Client: The target is ribosomal silencing factor RsfS: MTEMNKNSSQPVQNDTSAGKDKVRSTELARLAISALEDKKAEDVRVIDIEEVSVLADYFIIATGNNRTQVQAMADEVEMRLGKAGAAPRQIEGYQAANWILLDFGDVIIHLFDAQNRLFYDLERIWKDGTQIDPDAL

The starting minibinder is: PSERKKELLEELEEVIEELGEEYPDKLSEEFIEELKDKFEEKLDEQYENGEEEDVITPSMVKSLIEFYANQ

Modelled complex:
């Protein structure tokens, strides 16, 4: 249900734009982490990127043990952030649930099924790209 | 469906290439090529598994690569 307010002369500049309200985005990130933990998410990583990027304030990555759990994690995050007044800008991958993106603007969440080889392959590719051969030092 | 898959793969590769240009100090050419290969493999897998209505998207790939580039 949408309540359309045509009182659209300028509301004050909103402080909830992407990257502009750190207190708000921290609140949303904490709610998302709590939702993930309540759904038994594993390997939760949170990166505060506000000082290095204008794209978002927080990236969150977590895994579930199966596709059903990953969907439940996404559902709980969306529900709790929705109660706090945050609607996702986009949700991708929900039906297959081997990798779900939840994009709330300032908080971006990636959820993976731990049985999904893609996530671990990407982690390995990234680590191999930064590995230093001890013999070359 | 084959044409749609090819078009999506081209979009994915274009996004990955653009990110490599945006983050040249973080994303080497070798890394970009490995990512393109891995995401093509994932997309092929999804089509083989009947997931073509919920395949990976340019937005998902862009967001994840930006995560790695900004660590």
């Amino acid at each position: 249900m949408t309540e359309m307010n045509k009182n659209s002369s300028q509301p004050v500049q909103n402080d909830t734009s992407a990257g502009k309200d750190k207190v708000r985005s921290t609140e949303l990130a904490r709610l998302a982490i709590s939702a993930l933990e309540d759904k038994k998410a594993e390997d939760v990583r949170v990166i505060d990127i506000e000082e290095v990027s204008v794209l978002a304030d927080y990236f969150i990555i977590a895994t579930g043990n199966n596709r059903t759990q990953v969907q439940a994690m996404a559902d709980e995050v969306e529900m709790r952030l929705g109660k706090a007044g945050a609607a996702p800008r986009q949700i991708e991958g929900y039906q297959a649930a081997n990798w779900i993106l939840l994009d709330f603007g300032d908080v971006i969440i990636h959820l993976f099924d731990a049985q999904n080889r893609l996530f671990y392959d990407l982690e390995r590719i990234w680590k191999d790209g930064t590995q230093i051969d001890p013999d070359a030092l | 469906p084959s044409e749609r898959k090819k078009e999506l793969l081209e979009e994915l590769e274009e996004v990955i290439e653009e990110l490599g240009e945006e983050y040249p100090d973080k994303l080497s050419e070798e890394f970009i090529e490995e990512l393109k290969d891995k995401f093509e493999e994932k997309l092929d897998e999804q089509y083989e598994n009947g997931e073509e209505e919920d395949v990976i998207t340019p937005s998902m790939v862009k967001s994840l690569i930006e995560f790695y580039a900004n660590q």

Consultant: All the structures and binding effects here come from computation, not measurement.

Client: What happens with the binder replacements F39I, S59R, L64F and Y68Q?

Consultant: F39 touches target W99, L118 and L122, while S59 grazes Q90 and L101. L64 meets target W99, H110 and F112; Y68 meets W126 and hydrogen-bonds to E123. The design is predicted to weaken binding greatly. R59 gains a salt bridge to target E92, but I39 loses steady contact and Q68 keeps only W126. Removing two aromatic rings probably costs too much packing. The starting design remains the incumbent.

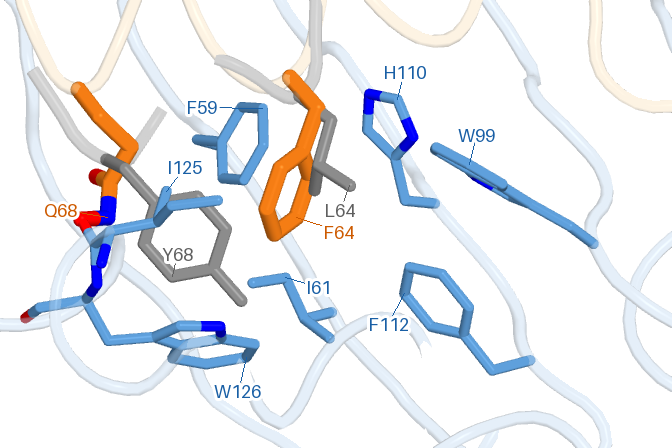
L64F and Y68Q, with old side chains gray, new ones orange, and target residues including W99, F112 and W126 blue. Each close-up shows one of several predicted models, with close polar atoms joined by dashes; the text counts only contacts that most of the models share.

Client: And S63D, L64Y and E66D?

Consultant: Beside L64, S63 hydrogen-bonds to target H110, and E66 touches target L55. This design is much less likely to bind, by the model. No reliable placement emerges; added charge and bulk may disrupt a snug, largely nonpolar patch.

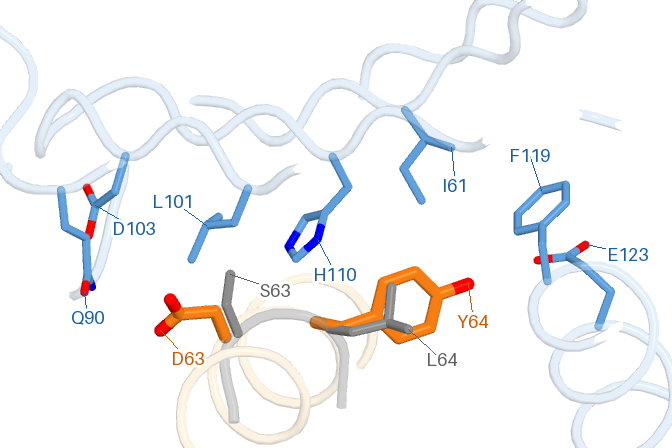
L64Y and S63D, overlaid on the earlier pose, with target L101 and H110.

Client: What about K38Q, S63V, L64F and F67I?

Consultant: K38 forms a salt bridge with target D121, S63 and L64 meet H110, and F67 covers target I47, F59 and I61. The modelled interaction gets much weaker, with no dependable pose. Sacrificing a charge pair, a hydroxyl and the ring at 67 could all contribute.

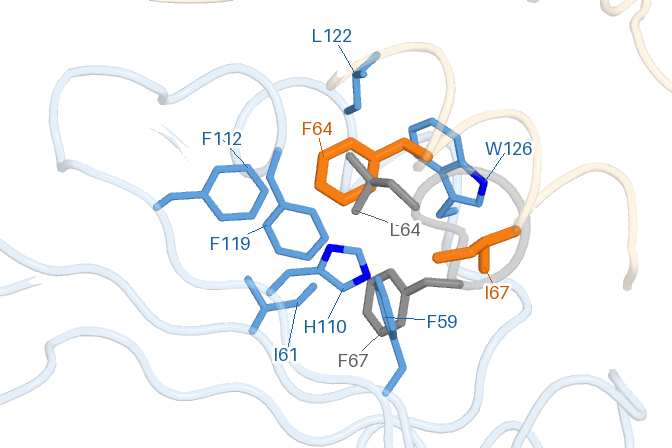
L64F and F67I with target F59, I61 and F112.

Client: How do F31D, M60K and E66D fare?

Consultant: F31 rests on target I125 and W126, M60 on E92, W99 and L101, and E66 on L55. These replacements are expected to reduce affinity sharply. K60 hydrogen-bonds to the target's W99 backbone, but D31 loses W126 and binder K38 loses its salt bridge. Aspartate is probably poor cover for a hydrophobic surface.

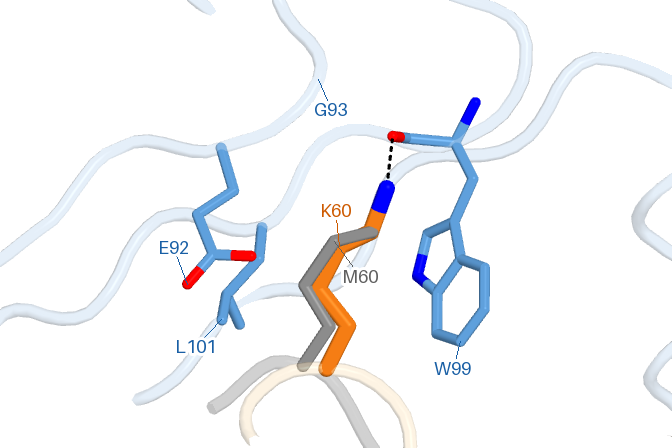
M60K with target E92, W99 and L101.

Client: And E34M, I56M and M60F?

Consultant: E34 touches target I125, while I56 and M60 both lean on target W99. By the model, binding becomes far less likely. Without a trustworthy pose, contacts cannot explain why, though a rigid ring at 60 might fit poorly.

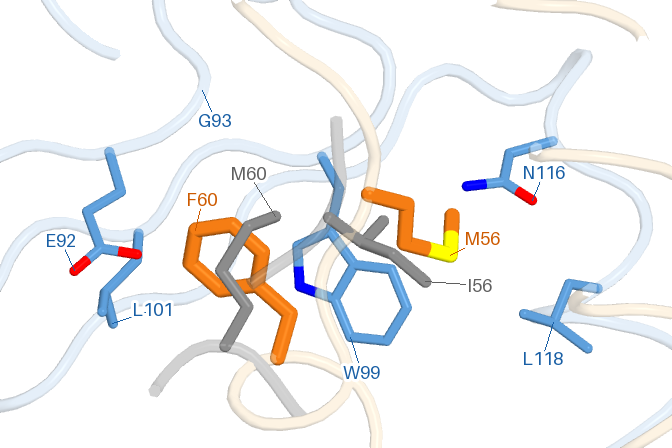
M60F and I56M with target W99 and L101.

Client: What do M60Q, F67Y, Y68F and N70F do?

Consultant: M60 meets target E92, W99 and L101; F67 meets I47, F59 and I61; Y68 meets E123 and W126; N70 meets V52. The combination is predicted to strengthen binding and becomes the incumbent. Q60 hydrogen-bonds to the target's W99 backbone, and Y67 adds target F119. F68 trades the E123 hydrogen bond for packing against target F119 and L122, while F70 adds I49 and S53. Broader hydrophobic coverage by the binder's third helix plausibly helps, though no replacement can be credited alone.

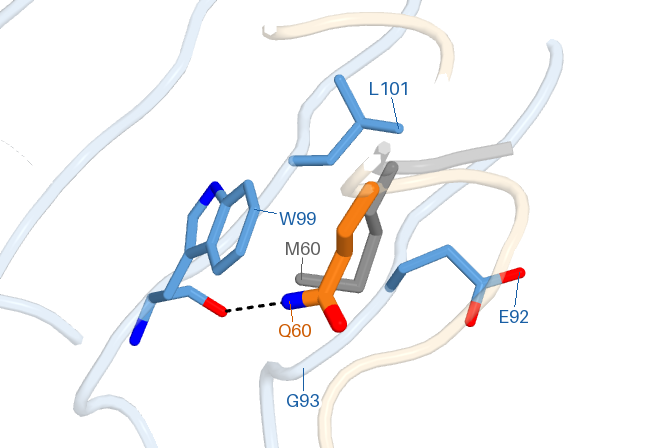
M60Q with target E92, W99 and L101.

Client: From there, what about E66D, Y67Q, F70R and Q71P?

Consultant: E66 touches target L55, Y67 the F59 patch, and F70 the V52 loop; Q71 brushes target I47 and W126. Predicted binding diminishes greatly, and no convincing pose remains. Two rings give way to polar side chains, probably uncovering hydrophobic surface.

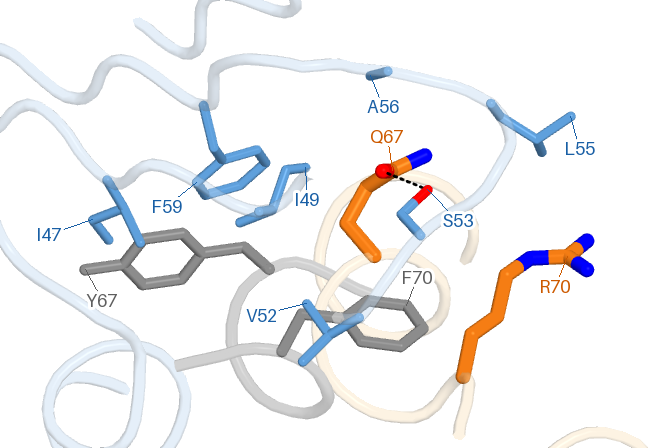
Y67Q and F70R with target I47, V52 and F59.

Client: And L35F, Y67F, F68Y and F70N?

Consultant: L35 grazes target L122, Y67 and F68 share F119, and F70 spans I49, V52 and S53. The modelled interaction gets far weaker. F35 settles against target L122, but positions 67 and 68 both lose F119, and N70 loses S53. Undoing three recent replacements seems to outweigh any gain at 35.

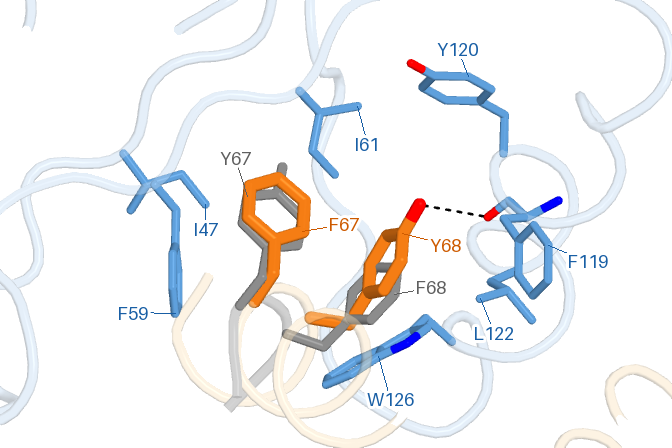
Y67F and F68Y with target F59, F119 and W126.

Client: How about P1S, E66Q, Y67M and F68Q?

Consultant: P1 has no lasting contact. E66 meets target L55, Y67 the F59 patch, and F68 target F119, L122, E123 and W126. This design is expected to reduce affinity greatly. The binder shifts, M67 loses F119, and Q68 disengages, suggesting that the two rings help seat the helix.

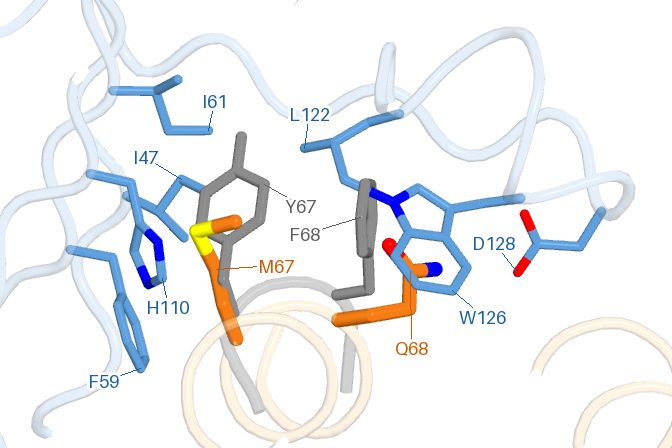
Y67M and F68Q with target F59, L122 and W126.

Client: What follows from K26R, I56L, V61K and Y67R?

Consultant: K26 skims target W126, I56 touches W99, V61 grazes it, and Y67 covers the F59 patch. The design is far less likely to bind, by the model. Its placement is uncertain, but new charges at 61 and 67 may be costly beside nonpolar residues.

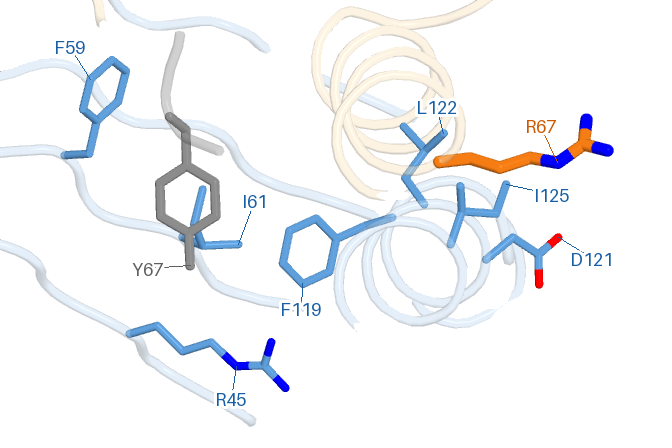
Y67R, overlaid on the earlier pose, with target F59, I61 and F119.

Client: And F31L, F39Y, E53H and F68I?

Consultant: F31 and F68 share target W126, F39 spans W99, L118 and L122, and E53 has no stable partner. These replacements are predicted to diminish binding severely. Neither L31 nor I68 holds a contact, and Y39 keeps only W99. Hydrophobicity alone appears insufficient without the reach of a ring.

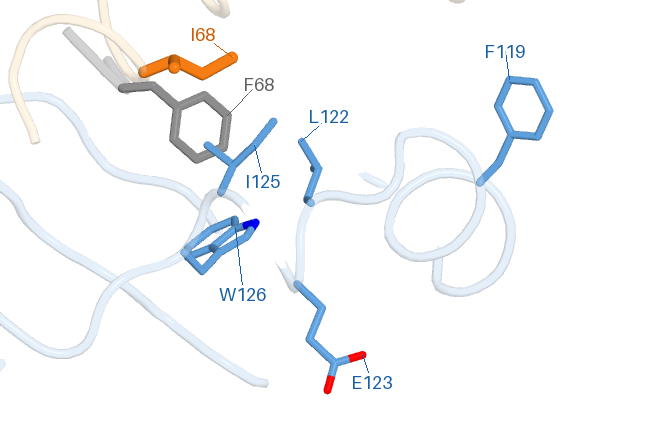
F68I with target F119, L122 and W126.

Client: What about E13I, F39D and Y47F?

Consultant: Only F39 steadily touches the target, at W99, L118 and L122. The modelled interaction becomes much weaker. D39 hydrogen-bonds to target Y120 but abandons all three, and binder K38 loses its salt bridge. One polar contact probably cannot repay that loss.

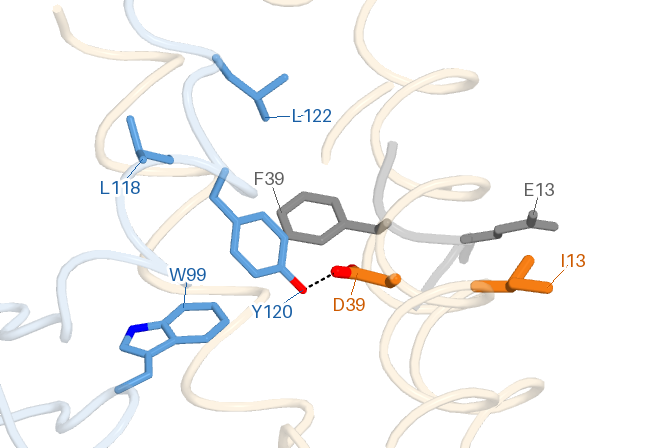
F39D and E13I with target W99, L118, Y120 and L122.

Client: How do K42R, Q60M, V61F and Y67W fare?

Consultant: K42 and V61 lightly touch target N116 and W99, respectively. Q60 bonds to the W99 backbone, and Y67 covers the F59 patch. The design is predicted to weaken binding. W67 keeps tyrosine's partners and adds target R45, but M60 lacks the hydrogen bond, and binder F39 loses target L118 and L122. Those losses may matter more than the larger ring.

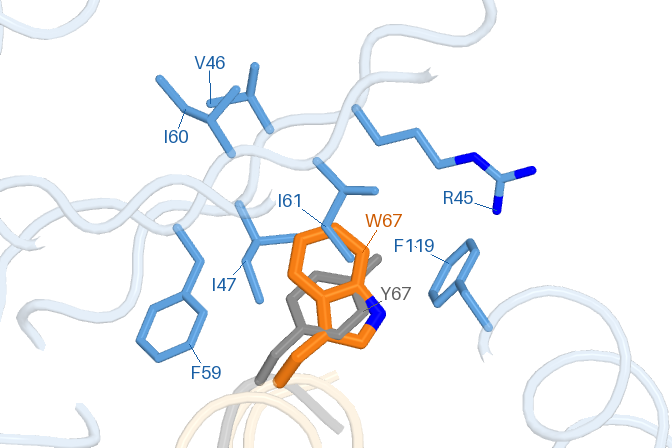
Y67W with target R45, F59 and F119.

Client: And E3K, S59R, Q60I and Y67M?

Consultant: E3 lacks steady contact, S59 hydrogen-bonds to target Q90 and Q60 to W99, and Y67 reaches F119. Expected affinity is sharply reduced. Both hydrogen bonds disappear, M67 misses F119, and binder K42 approaches the like-charged target R67. Lost anchoring and repulsion could both contribute.

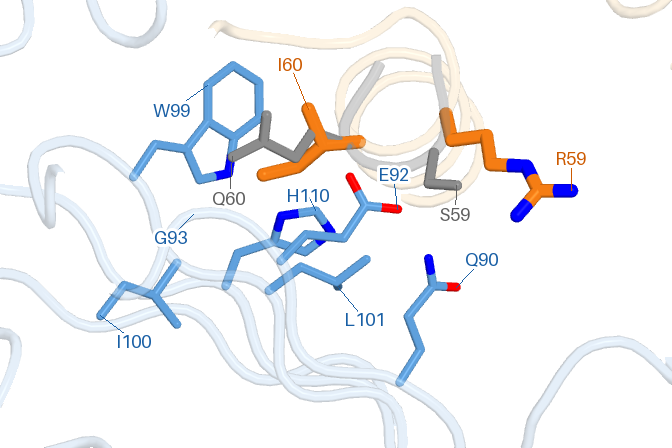
Q60I and S59R with target Q90, E92 and W99.

Client: What do K26Y, E53I, Q60M and Y67M do?

Consultant: K26 brushes target W126, E53 holds no contact, Q60 bonds to target W99, and Y67 covers the F59 patch. By the model, this design is much less likely to bind. I53 finds target Q95 and A96, but M60 forfeits the hydrogen bond and M67 loses F119. Gains at the rim apparently cannot compensate.

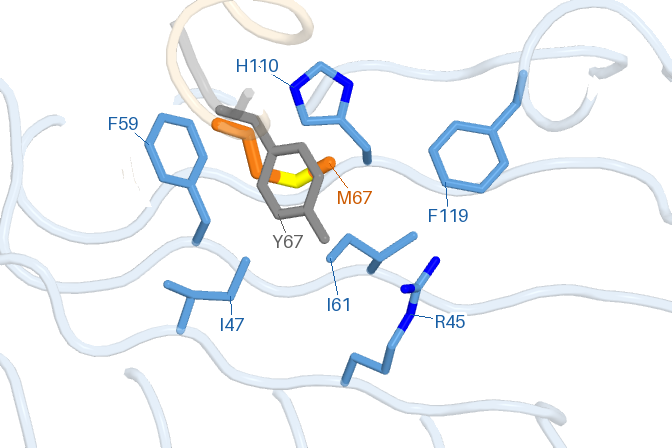
Y67M with target I47, F59, I61 and F119.

Client: How about K38E, D54V, Q60L and L64F?

Consultant: K38 pairs with target D121, D54 touches A96, and Q60 bonds to W99. L64 nestles among target W99, H110, F112, F119 and L122. Predicted binding weakens drastically, leaving no reliable pose. E38 may repel D121, and F64 may crowd its pocket.

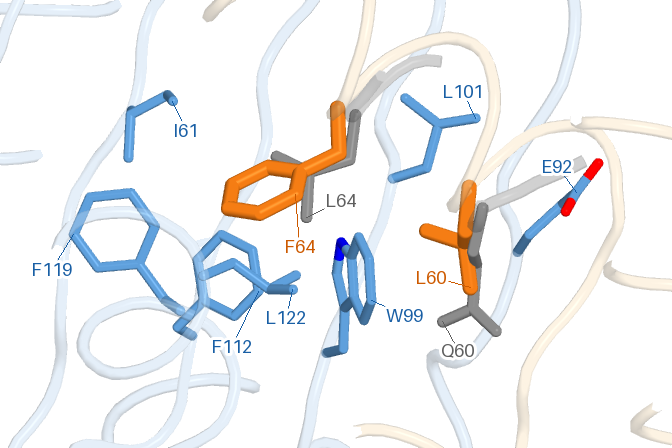
L64F and Q60L with target W99, F112 and F119.

Client: And L35F, K42A and K62R?

Consultant: L35 only grazes target L122, as K42 does target N116, and K62 has no steady partner. This combination is expected to enhance affinity, and it becomes the incumbent. F35 lies against target L122 and I125, A42 meets L118, and R62 stays unengaged. Binder E51 also gains a salt bridge to target R67. The second helix plausibly fits more closely, but L35F also appeared in a design predicted to be much weaker, so context matters.

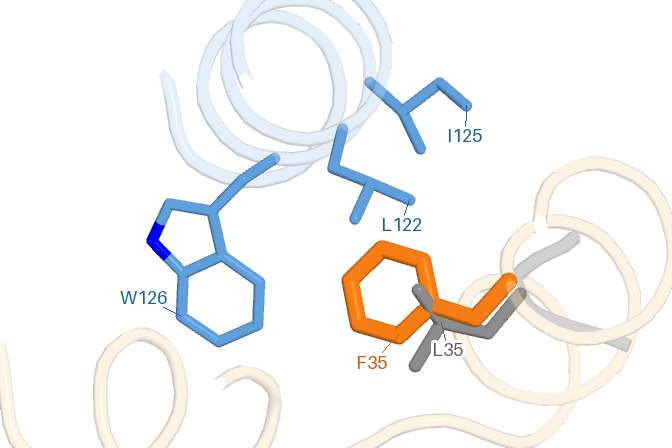
L35F with target L122, I125 and W126.

Client: From there, what about F31Y, T57K, Q60Y and Y67F?

Consultant: F31 covers target I125, W126, G129 and T130. T57 touches target E92, Q60 bonds to W99, and Y67 reaches F119. The modelled interaction gets weaker. In a shifted pose, K57 forms a salt bridge with E92 and Y60 hydrogen-bonds to target D103. However, Y60 leaves W99, Y31 keeps only I125, and F67 loses F119. The new polar contacts seem to come at the expense of packing.

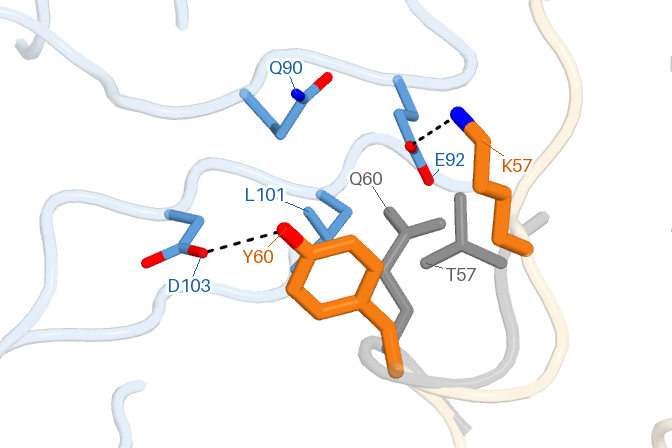
Q60Y and T57K, with the old binder overlaid on the new pose, beside target E92 and D103.

Client: And L27G, F35L and E66D?

Consultant: L27 touches target W126, F35 meets L122 and I125, and E66 meets L55. The replacements are predicted to diminish binding greatly. The binder shifts: G27 loses contact, L35 moves to target W126, and D66 to target F59. Shortening all three side chains may remove support for the earlier orientation.

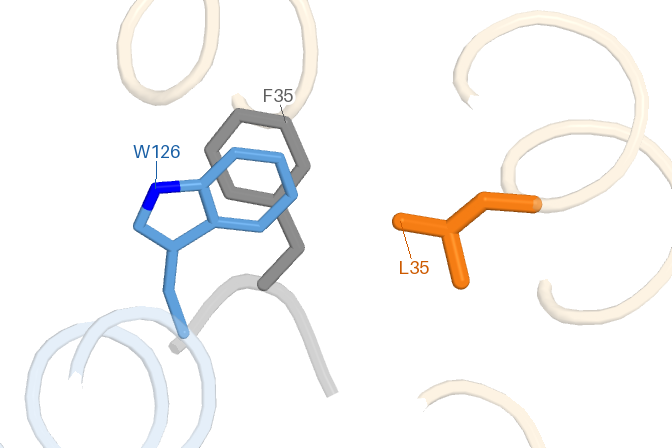
F35L, with the old binder overlaid on the new pose, beside target W126.

Client: Which design comes out best overall?

Consultant: The incumbent, carrying L35F, K42A, M60Q, K62R, F67Y, Y68F and N70F. It is predicted to bind far more strongly than the start, with a confidently modelled interface.

Its sequence is: PSERKKELLEELEEVIEELGEEYPDKLSEEFIEEFKDKFEEALDEQYENGEEEDVITPSQVRSLIEYFAFQ

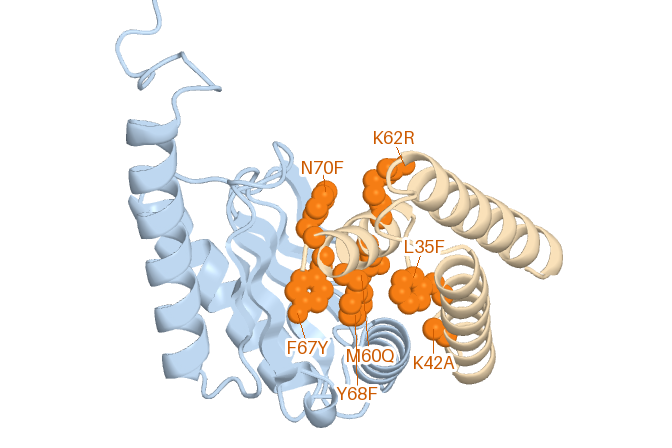
The final complex, with target pale blue, binder pale orange, and side chains differing from the start as orange spheres.

Client: What does this target want from a binder?

Consultant: The predictions favor broad hydrophobic coverage with a few well-placed polar contacts. Because replacements came in groups, individual preferences are inferences.

On the binder's third helix, they favor leucine at 64 among the target's aromatics, tyrosine at 67 reaching from target I47 to F119, and phenylalanines at 68 and 70 against target W126 and the V52 loop. On the second helix, they favor phenylalanines at 31, 35 and 39, together covering target W99, L118, L122, I125 and W126, with a small alanine at 42.

The favored polar pairs are binder K38 with target D121, binder Q60 with the target's W99 backbone, and binder S63 with target H110. The predictions argue against aromatic bulk at 64, smaller or charged substitutes for the interface rings, and removing or reversing the charge at 38. They also discourage adding a salt bridge or hydrogen bond at the cost of the central packing.